# Editing a minibinder against a Spirochaetota nitric oxide synthase

The target is a nitric oxide synthase from Spirochaetota, and the sequence used here may be just one domain of it. The binding site combines a hydrophobic helix, rich in phenylalanine, with neighbouring loops and helices that carry charged side chains.

Target sequence: MKVLIVYDSIFGNTEKVAFALRDAVPAPHEASAVQVSQFSPTMLAGVDLLVVGSPTRDFRPTPATTSLLKSLASDALASGIRTAAFDTRVSLADVNSKFLNFMVALFGYAANPIDKPLVKHGGTAVCQPTWFIVNDKEGPLKDGELDHAANWMGELLTSAT

The binder has 63 residues and meets this site with two helices.

Starting design: QQEPELSREERKAQLRAALELAREFKKNGNIEEAELIIKNLEFYAEFDDDFDEEFEEELRELQ

Folding the sequences together gives this model.
Amino acid sequence: MKVLIVYDSIFGNTEKVAFALRDAVPAPHEASAVQVSQFSPTMLAGVDLLVVGSPTRDFRPTPATTSLLKSLASDALASGIRTAAFDTRVSLADVNSKFLNFMVALFGYAANPIDKPLVKHGGTAVCQPTWFIVNDKEGPLKDGELDHAANWMGELLTSAT
Amino acid sequence: QQEPELSREERKAQLRAALELAREFKKNGNIEEAELIIKNLEFYAEFDDDFDEEFEEELRELQ
Repeated sequence: MKVLIVYDSIFGNTEKVAFALRDAVPAPHEASAVQVSQFSPTMLAGVDLLVVGSPTRDFRPTPATTSLLKSLASDALASGIRTAAFDTRVSLADVNSKFLNFMVALFGYAANPIDKPLVKHGGTAVCQPTWFIVNDKEGPLKDGELDHAANWMGELLTSAT
Repeated sequence: QQEPELSREERKAQLRAALELAREFKKNGNIEEAELIIKNLEFYAEFDDDFDEEFEEELRELQ
């Protein structure tokens, strides 16, 4: 199985998750992690599992991630590519802001508006979108989130077969 | 029964409520809150093909 992880990262936390996902893929599977800025549709050739991830910025994916998803041909993933989406987010459980909780309830986080376009462009989602917690805007990742990423990749590989 | 059965229509109602909230924030001088709502509404208007043309015009006028 060939796994491609496409990610954007502002402070390095999403990149650390992407690398943990890549590094969790065992032989004989192949995995690579590519920043959204370096992605090309030709990289989809031979891909069995496409994972796309972004930090949540203002309740959305990064603009670069959104632009990539909009740029896909309508059938770009229809060759049998399995898909999964993730975001990195700050937990609002420790933030006592009624406005921010309202915004999350209304607009959500980045993983859903990543997952939906992947399916719209022909991908077959293998699971619900998932997320990883950063302790603060710039990080670090919550303790255990890299192990969480490794375990999630194991689940993705099982579901994708 | 309301959310699963009418999620698209409930979604549209939520987005309109958000538009009215942004108007109120601008009126009260809460510019950052208003702009955050407006930018997310613009995102969904571009992303969702079923977005109401009247709503999009109201959103443009609010900017």

All structures here are computed, and each effect comes from a calculated rating of the predicted interface, not from a measurement. Every round edits the working design, the best so far, and only improvements are carried forward.

## Round 1: Q14V + E33I

For the binder carrying Q14V + E33I, predicted association with the target is disfavored relative to the starting design. Each new side chain keeps its predecessor's partner: Val14 touches target Leu106, and Ile33 touches target Phe99. Some packing is gained elsewhere, but binder Phe25 and Ile37 lose contact with Phe99, which may outweigh the gains.

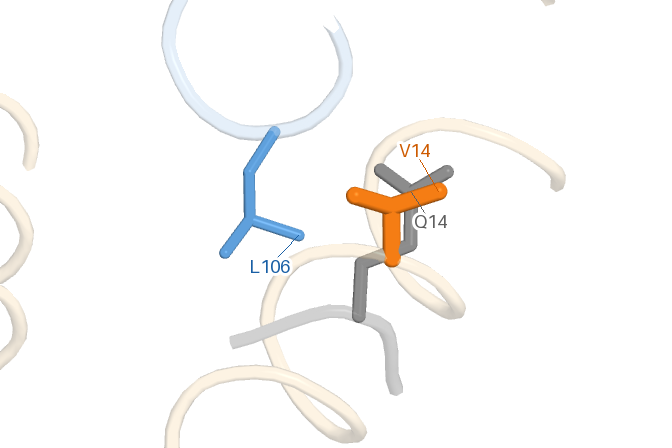
Q14V beside target Leu106, with the old side chain in gray, the new one in orange and the target in blue. Dashes in these pictures mark polar contacts in a single prediction; the text goes by what most predictions agree on, which may be fewer bonds.

## Round 2: Q1N + Y44K + F47T

Q1N + Y44K + F47T is worth a look, because it improves predicted binding. On the binder's second helix, Lys44 still lies against target Phe107, though without the tyrosine's hydrogen bond to its backbone. Thr47 gives up packing against target Pro117 and only grazes Thr66 and Lys70. Binder position 1 has no steady partner either way, and binder Arg11 loses its hydrogen bond to the backbone of target Leu106. These changes, mostly losses, do not explain the gain. All three edits are kept.

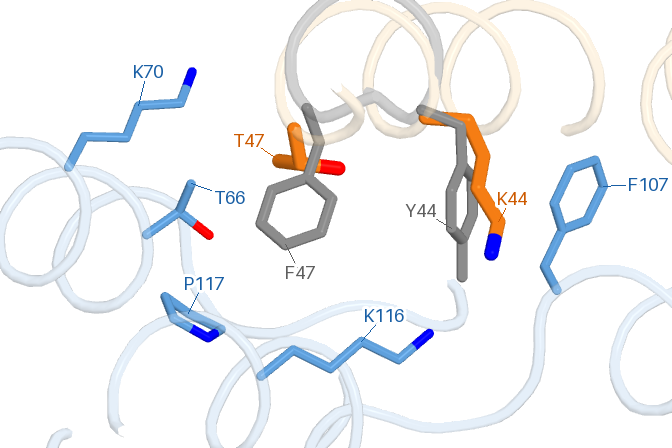
F47T and Y44K with target Thr66, Lys70, Phe107 and Pro117.

## Round 3: L41Y + F43W + K44Q

With the working design as the baseline, L41Y + F43W + K44Q sharply lowers predicted affinity. Binder Trp43 keeps the old packing and adds a hydrogen bond to target Thr66, while binder Gln44 stays against target Phe107. The visible loss is at binder position 41, where leucine rests on Phe107 but tyrosine hardly meets it. The larger ring may fit poorly, although no edit is isolated.

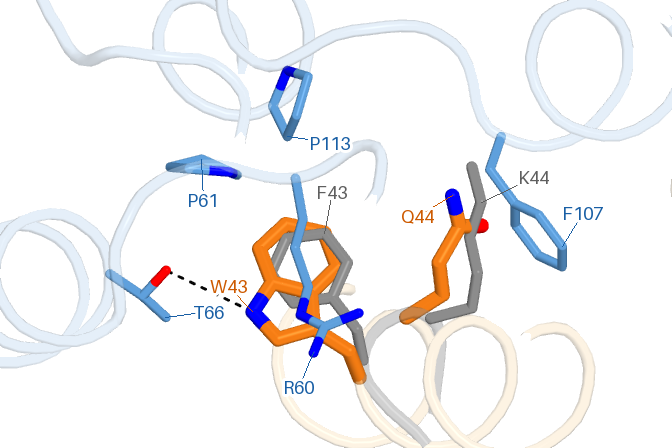
F43W and K44Q with target Arg60, Pro61, Thr66, Phe107 and Pro113.

## Round 4: L36K + I37W + N40Y

For the binder carrying L36K + I37W + N40Y, modelled association is strongly disfavored relative to the working design. Before the edits, binder Leu36 and Ile37 cover target Phe99 and Met103, and binder Asn40 hydrogen-bonds to target Arg60 and the Asp58 backbone. The variant cannot be placed reliably, so its contacts are unknown. Adding a charge and two bulky rings plausibly disrupts this close fit.

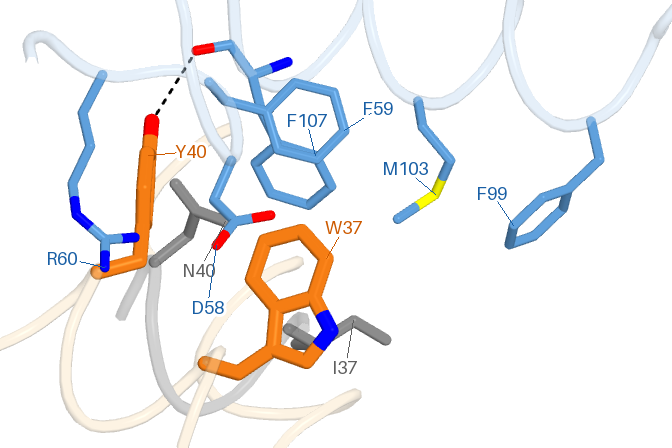
N40Y and I37W with target Asp58, Arg60, Phe99, Met103 and Phe107.

## Round 5: N1Q + Q14L + I37V

N1Q + Q14L + I37V deserves a look, because it improves computed binding. Binder Leu14 reaches target Phe102 and Ala105 as well as Leu106, as suits a hydrophobic side chain on this helix. Binder Val37 keeps the contacts with target Phe99 and Met103.

The binder's N-terminal tail also engages. Restored Gln1 hydrogen-bonds to target Thr130 and the Trp131 backbone, and rests on Trp131. Binder Glu3 gains a salt bridge to target Arg89, a hydrogen bond to Asn112 and packing against Trp131. Either region could account for the improvement, and all three edits go forward.

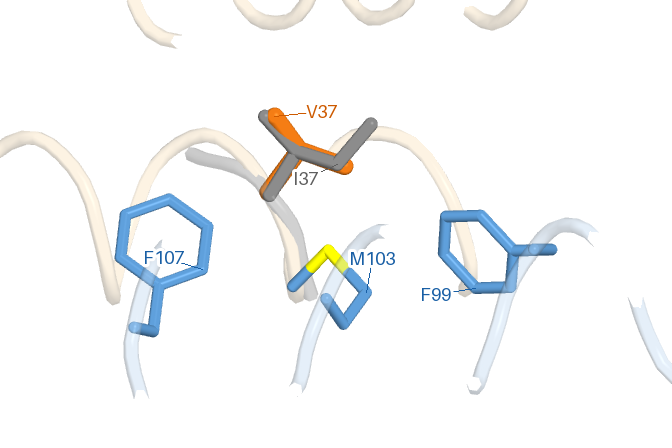
I37V with target Phe99, Met103 and Phe107.

## Round 6: P4E + E33N + K44R

Against the working design, P4E + E33N + K44R lowers predicted affinity. Binder position 4 still has no steady partner, and Asn33 stays on target Phe99. Binder Arg44, however, only skims target Phe107, and binder Leu14 loses target Ala105. Keeping the positive charge at position 44 does not, in this combination, keep the packing.

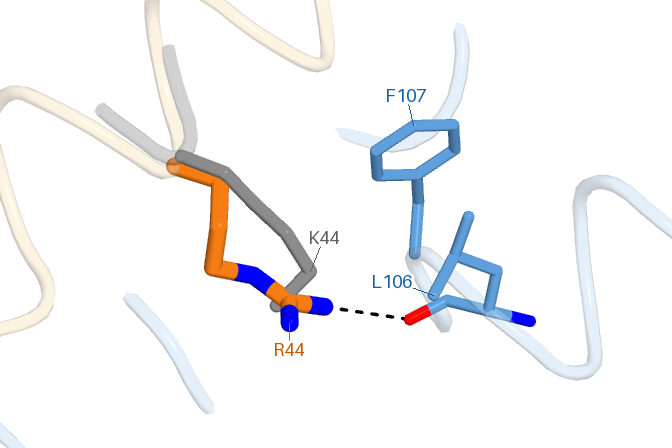
K44R with target Leu106 and Phe107.

## Round 7: L6W + L21Y + N40E

With L6W + L21Y + N40E, predicted association is heavily disfavored relative to the working design. Large rings replace binder Leu6, which touches target Leu106, and binder Leu21, which touches target Phe99 and Phe102. Glutamate at position 40 cannot donate a side-chain hydrogen bond to the target backbone as asparagine can. Either change could hurt, but no dependable arrangement emerges to tell them apart.

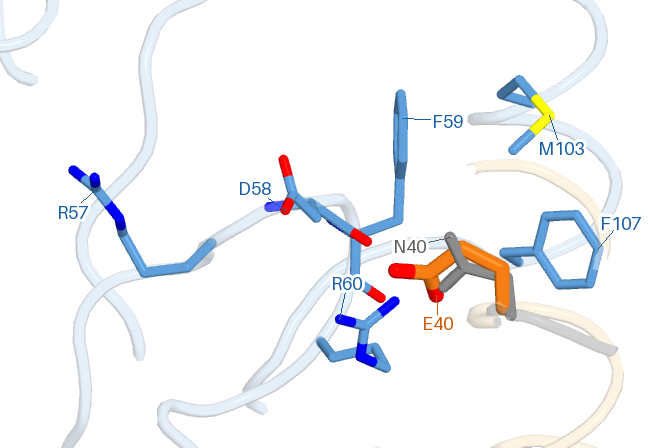
N40E, laid onto the earlier design's pose, with target Asp58, Phe59, Arg60, Met103 and Phe107.

## Round 8: Q1L + K39E + K44Y

Q1L + K39E + K44Y is worth a look, because it severely impairs predicted binding. Binder Leu1 lacks glutamine's amide and lets go of target Thr130 and Trp131, while binder Glu3 and Leu14 also lose packing. Binder Glu39 gains a salt bridge to target Arg60 but sits near the like-charged Asp58. Binder Tyr44 recovers its hydrogen bond to the backbone of target Phe107, apparently too little to compensate.

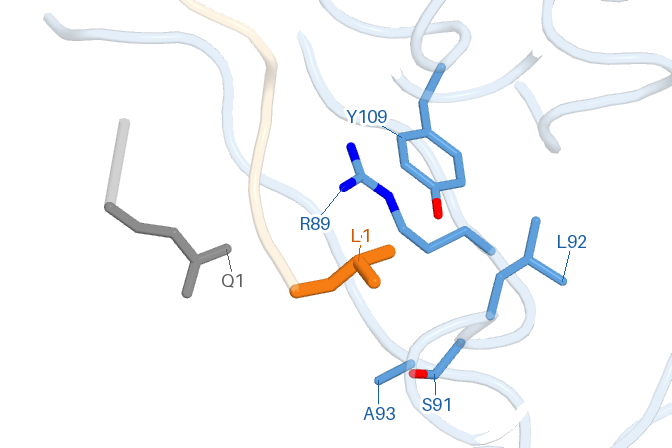
Q1L, with the old binder laid onto the new pose, near target Arg89, Leu92 and Tyr109.

## Round 9: E3S + K44Y

Taking the working design as the baseline, E3S + K44Y greatly lowers modelled affinity. Short, neutral serine loses the glutamate's contacts with target Arg89, Asn112 and Trp131, and binder Gln1 detaches too. This time binder Tyr44 finds no steady partner. The pattern suggests that Glu3 helps hold the tail in place.

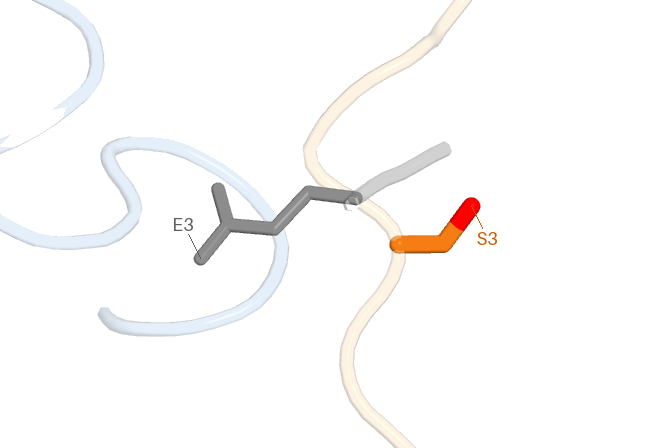
E3S, with the old binder laid onto the new pose and no target residue close enough to draw.

## Round 10: E3D + L14R

For the binder carrying E3D + L14R, computed association is disfavored relative to the working design. Binder Asp3 keeps the charge but makes no steady contact, perhaps because it is shorter, and Gln1 loses its hydrogen bonds. Binder Arg14 only brushes target Leu106, whereas leucine also covers Phe102 and Ala105. A charged group probably suits that patch poorly.

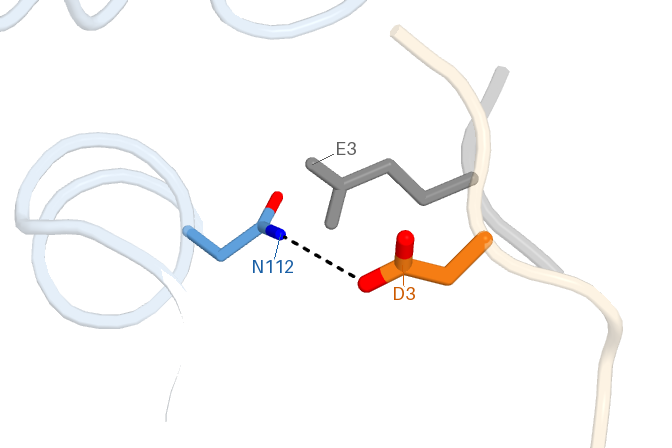
E3D, with the old binder laid onto the new pose, near target Asn112.

## Round 11: L41T + E46Q

L41T + E46Q merits a look, because it impairs predicted binding. Binder Thr41 still touches target Phe107, but neutral Gln46 reduces the salt bridge with target Lys70 to a hydrogen bond. Binder Asp48 gains a salt bridge to target Lys116, while the tail loses its bridge to target Arg89 and its hydrogen bonds to Thr130 and Trp131. The trade appears unfavorable overall.

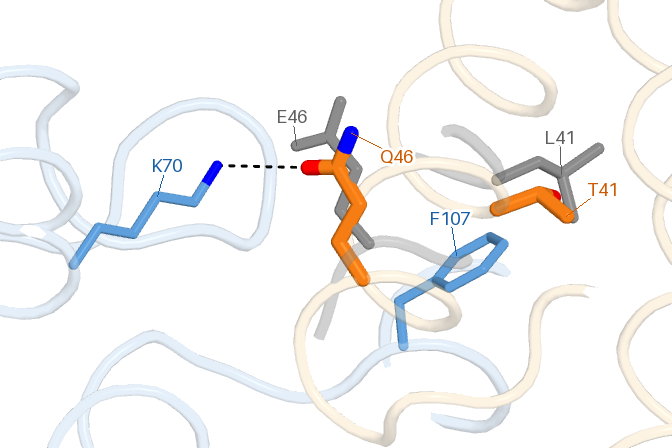
L41T and E46Q with target Lys70 and Phe107.

## Round 12: L14V + L36N + N40T

Relative to the working design, L14V + L36N + N40T lowers expected affinity by a wide margin. The variant has no trustworthy placement, so only the old contacts offer clues. Binder Leu36 nestles among target Asp58, Phe59, Phe99 and Met103, a largely nonpolar setting for an asparagine. Binder Val14 and Thr40 may also be too short to reach their predecessors' partners.

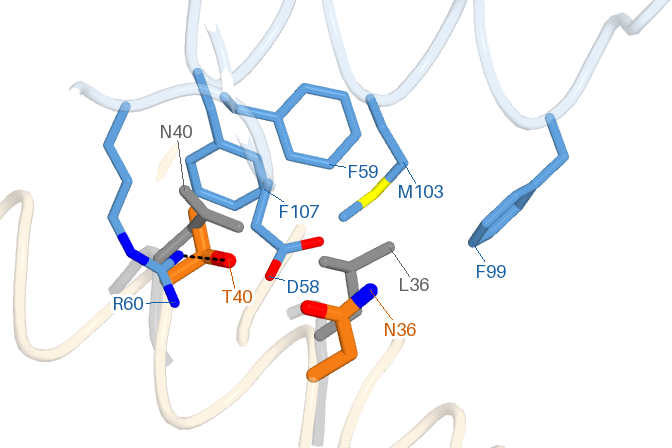
N40T and L36N with target Asp58, Phe59, Arg60, Phe99 and Met103.

## Round 13: Q2I + L36F + N40Y

With Q2I + L36F + N40Y, predicted association is strongly disfavored relative to the working design. Binder Gln2 originally touches target Gln128, but the new contacts are unknown because the modelled complex is uncertain. Phenylalanine keeps binder position 36 hydrophobic, so the trouble may be bulk, or loss of the Asn40 amide that bonds to target Asp58 and Arg60.

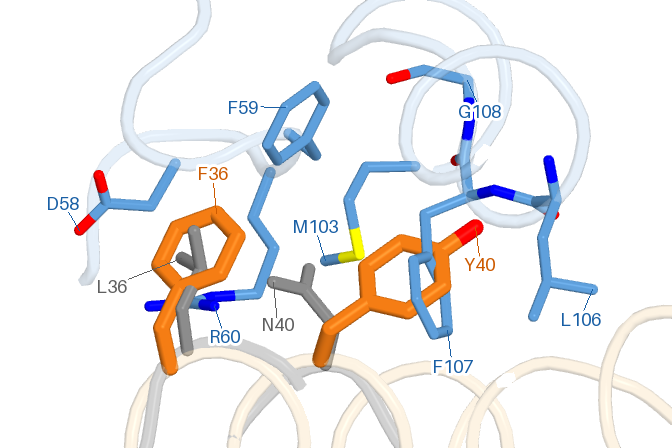
N40Y and L36F, laid onto the earlier design's pose, with target Asp58, Phe59, Arg60, Met103 and Phe107.

## Round 14: E3D + F25W + L36N

E3D + F25W + L36N deserves a look, because it greatly impairs modelled binding. Binder Asp3 keeps a hydrogen bond to target Asn112 but loses Arg89 and Trp131. Binder Trp25 remains on target Phe99, whereas Asn36 scarcely reaches target Phe59, Phe99 and Met103. Binder Leu14 loses packing too, so both a thinner hydrophobic interface and a looser tail may contribute.

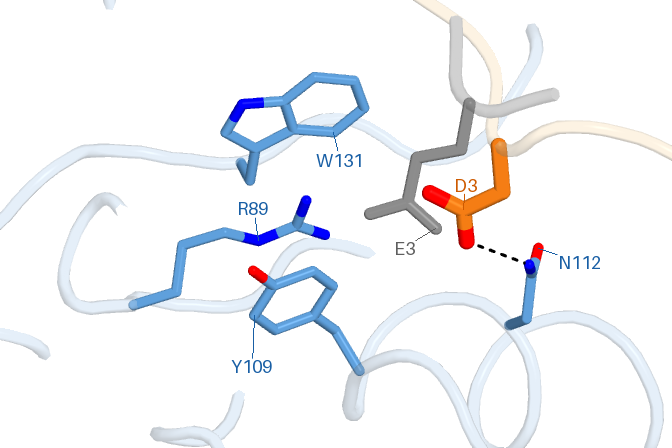
E3D with target Arg89, Tyr109, Asn112 and Trp131.

## Round 15: L21M + E33R

With the working design as the baseline, L21M + E33R raises predicted affinity. Binder Met21 lies against target Phe99 and Phe102, and binder Arg33 against Phe99. These partners are unchanged, so the contacts do not explain the gain. Flexible methionine and cationic arginine can both pair well with aromatic rings, which is one possible reason. Both edits are kept.

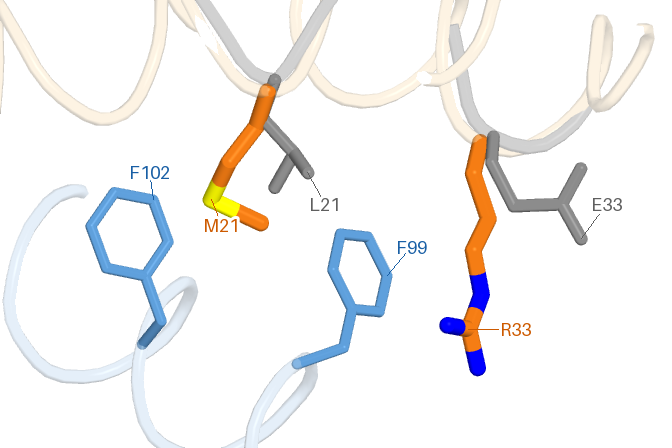
L21M and E33R with target Phe99 and Phe102.

## Round 16: E3P + P4E + E32A

For the binder carrying E3P + P4E + E32A, predicted association is disfavored relative to the working design. Binder positions 4 and 32 have no steady partners before or after. Binder Pro3 exchanges target Arg89, Asn112 and Trp131 for glancing contact with Ala105 and Leu106, and binder Gln1 comes away. Release of the tail is the likeliest cost.

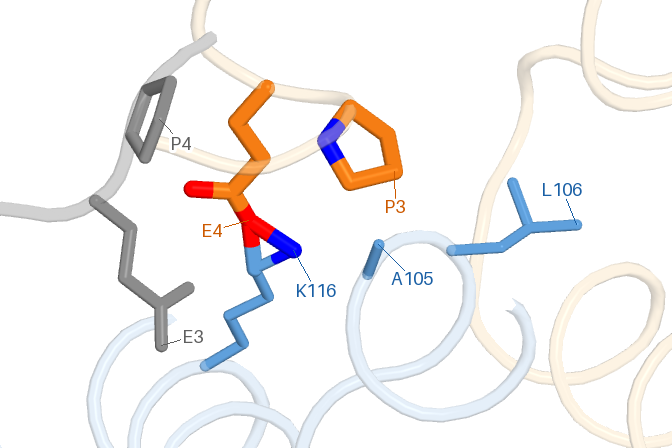
E3P and P4E, with the old binder laid onto the new pose, near target Ala105, Leu106 and Lys116.

## The resulting design

The best design comes from round 15 and carries Q14L + L21M + E33R + I37V + Y44K + F47T. It is predicted to bind far better than the start, with a confidently modelled interface.

Final sequence: QQEPELSREERKALLRAALEMAREFKKNGNIERAELVIKNLEFKAETDDDFDEEFEEELRELQ

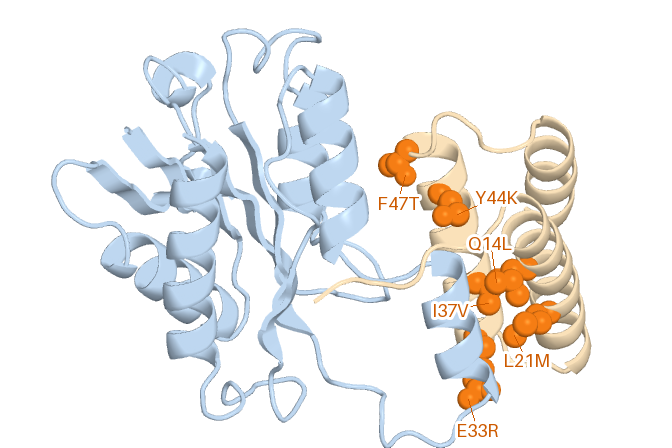
The final complex, with the target in pale blue, the binder in pale orange and side chains that differ from the start as orange spheres.

## What this target wants from a binder

The predictions favor moderately sized hydrophobic side chains against target Phe99, Phe102, Met103, Leu106 and Phe107. Binder Leu14, Met21, Leu36, Val37 and Leu41 supply them, supported by Phe25, Arg33 and Lys44, while binder Phe43 covers target Arg60, Pro61 and Pro113.

They also favor precise polar partners: an asparagine at binder position 40 for target Asp58 and Arg60, and a glutamate at binder position 46 for target Lys70. In the binder's tail, Gln1 suits target Thr130 and Trp131, and Glu3 suits target Arg89 and Asn112.

Because edits always come in groups, these single-position preferences are inferences. Still, every variant that replaces binder Leu36 or Asn40 is predicted to bind far worse. The predictions also argue against shortening or neutralizing binder Glu3, replacing Lys44, or putting polar groups at binder positions 14 and 41.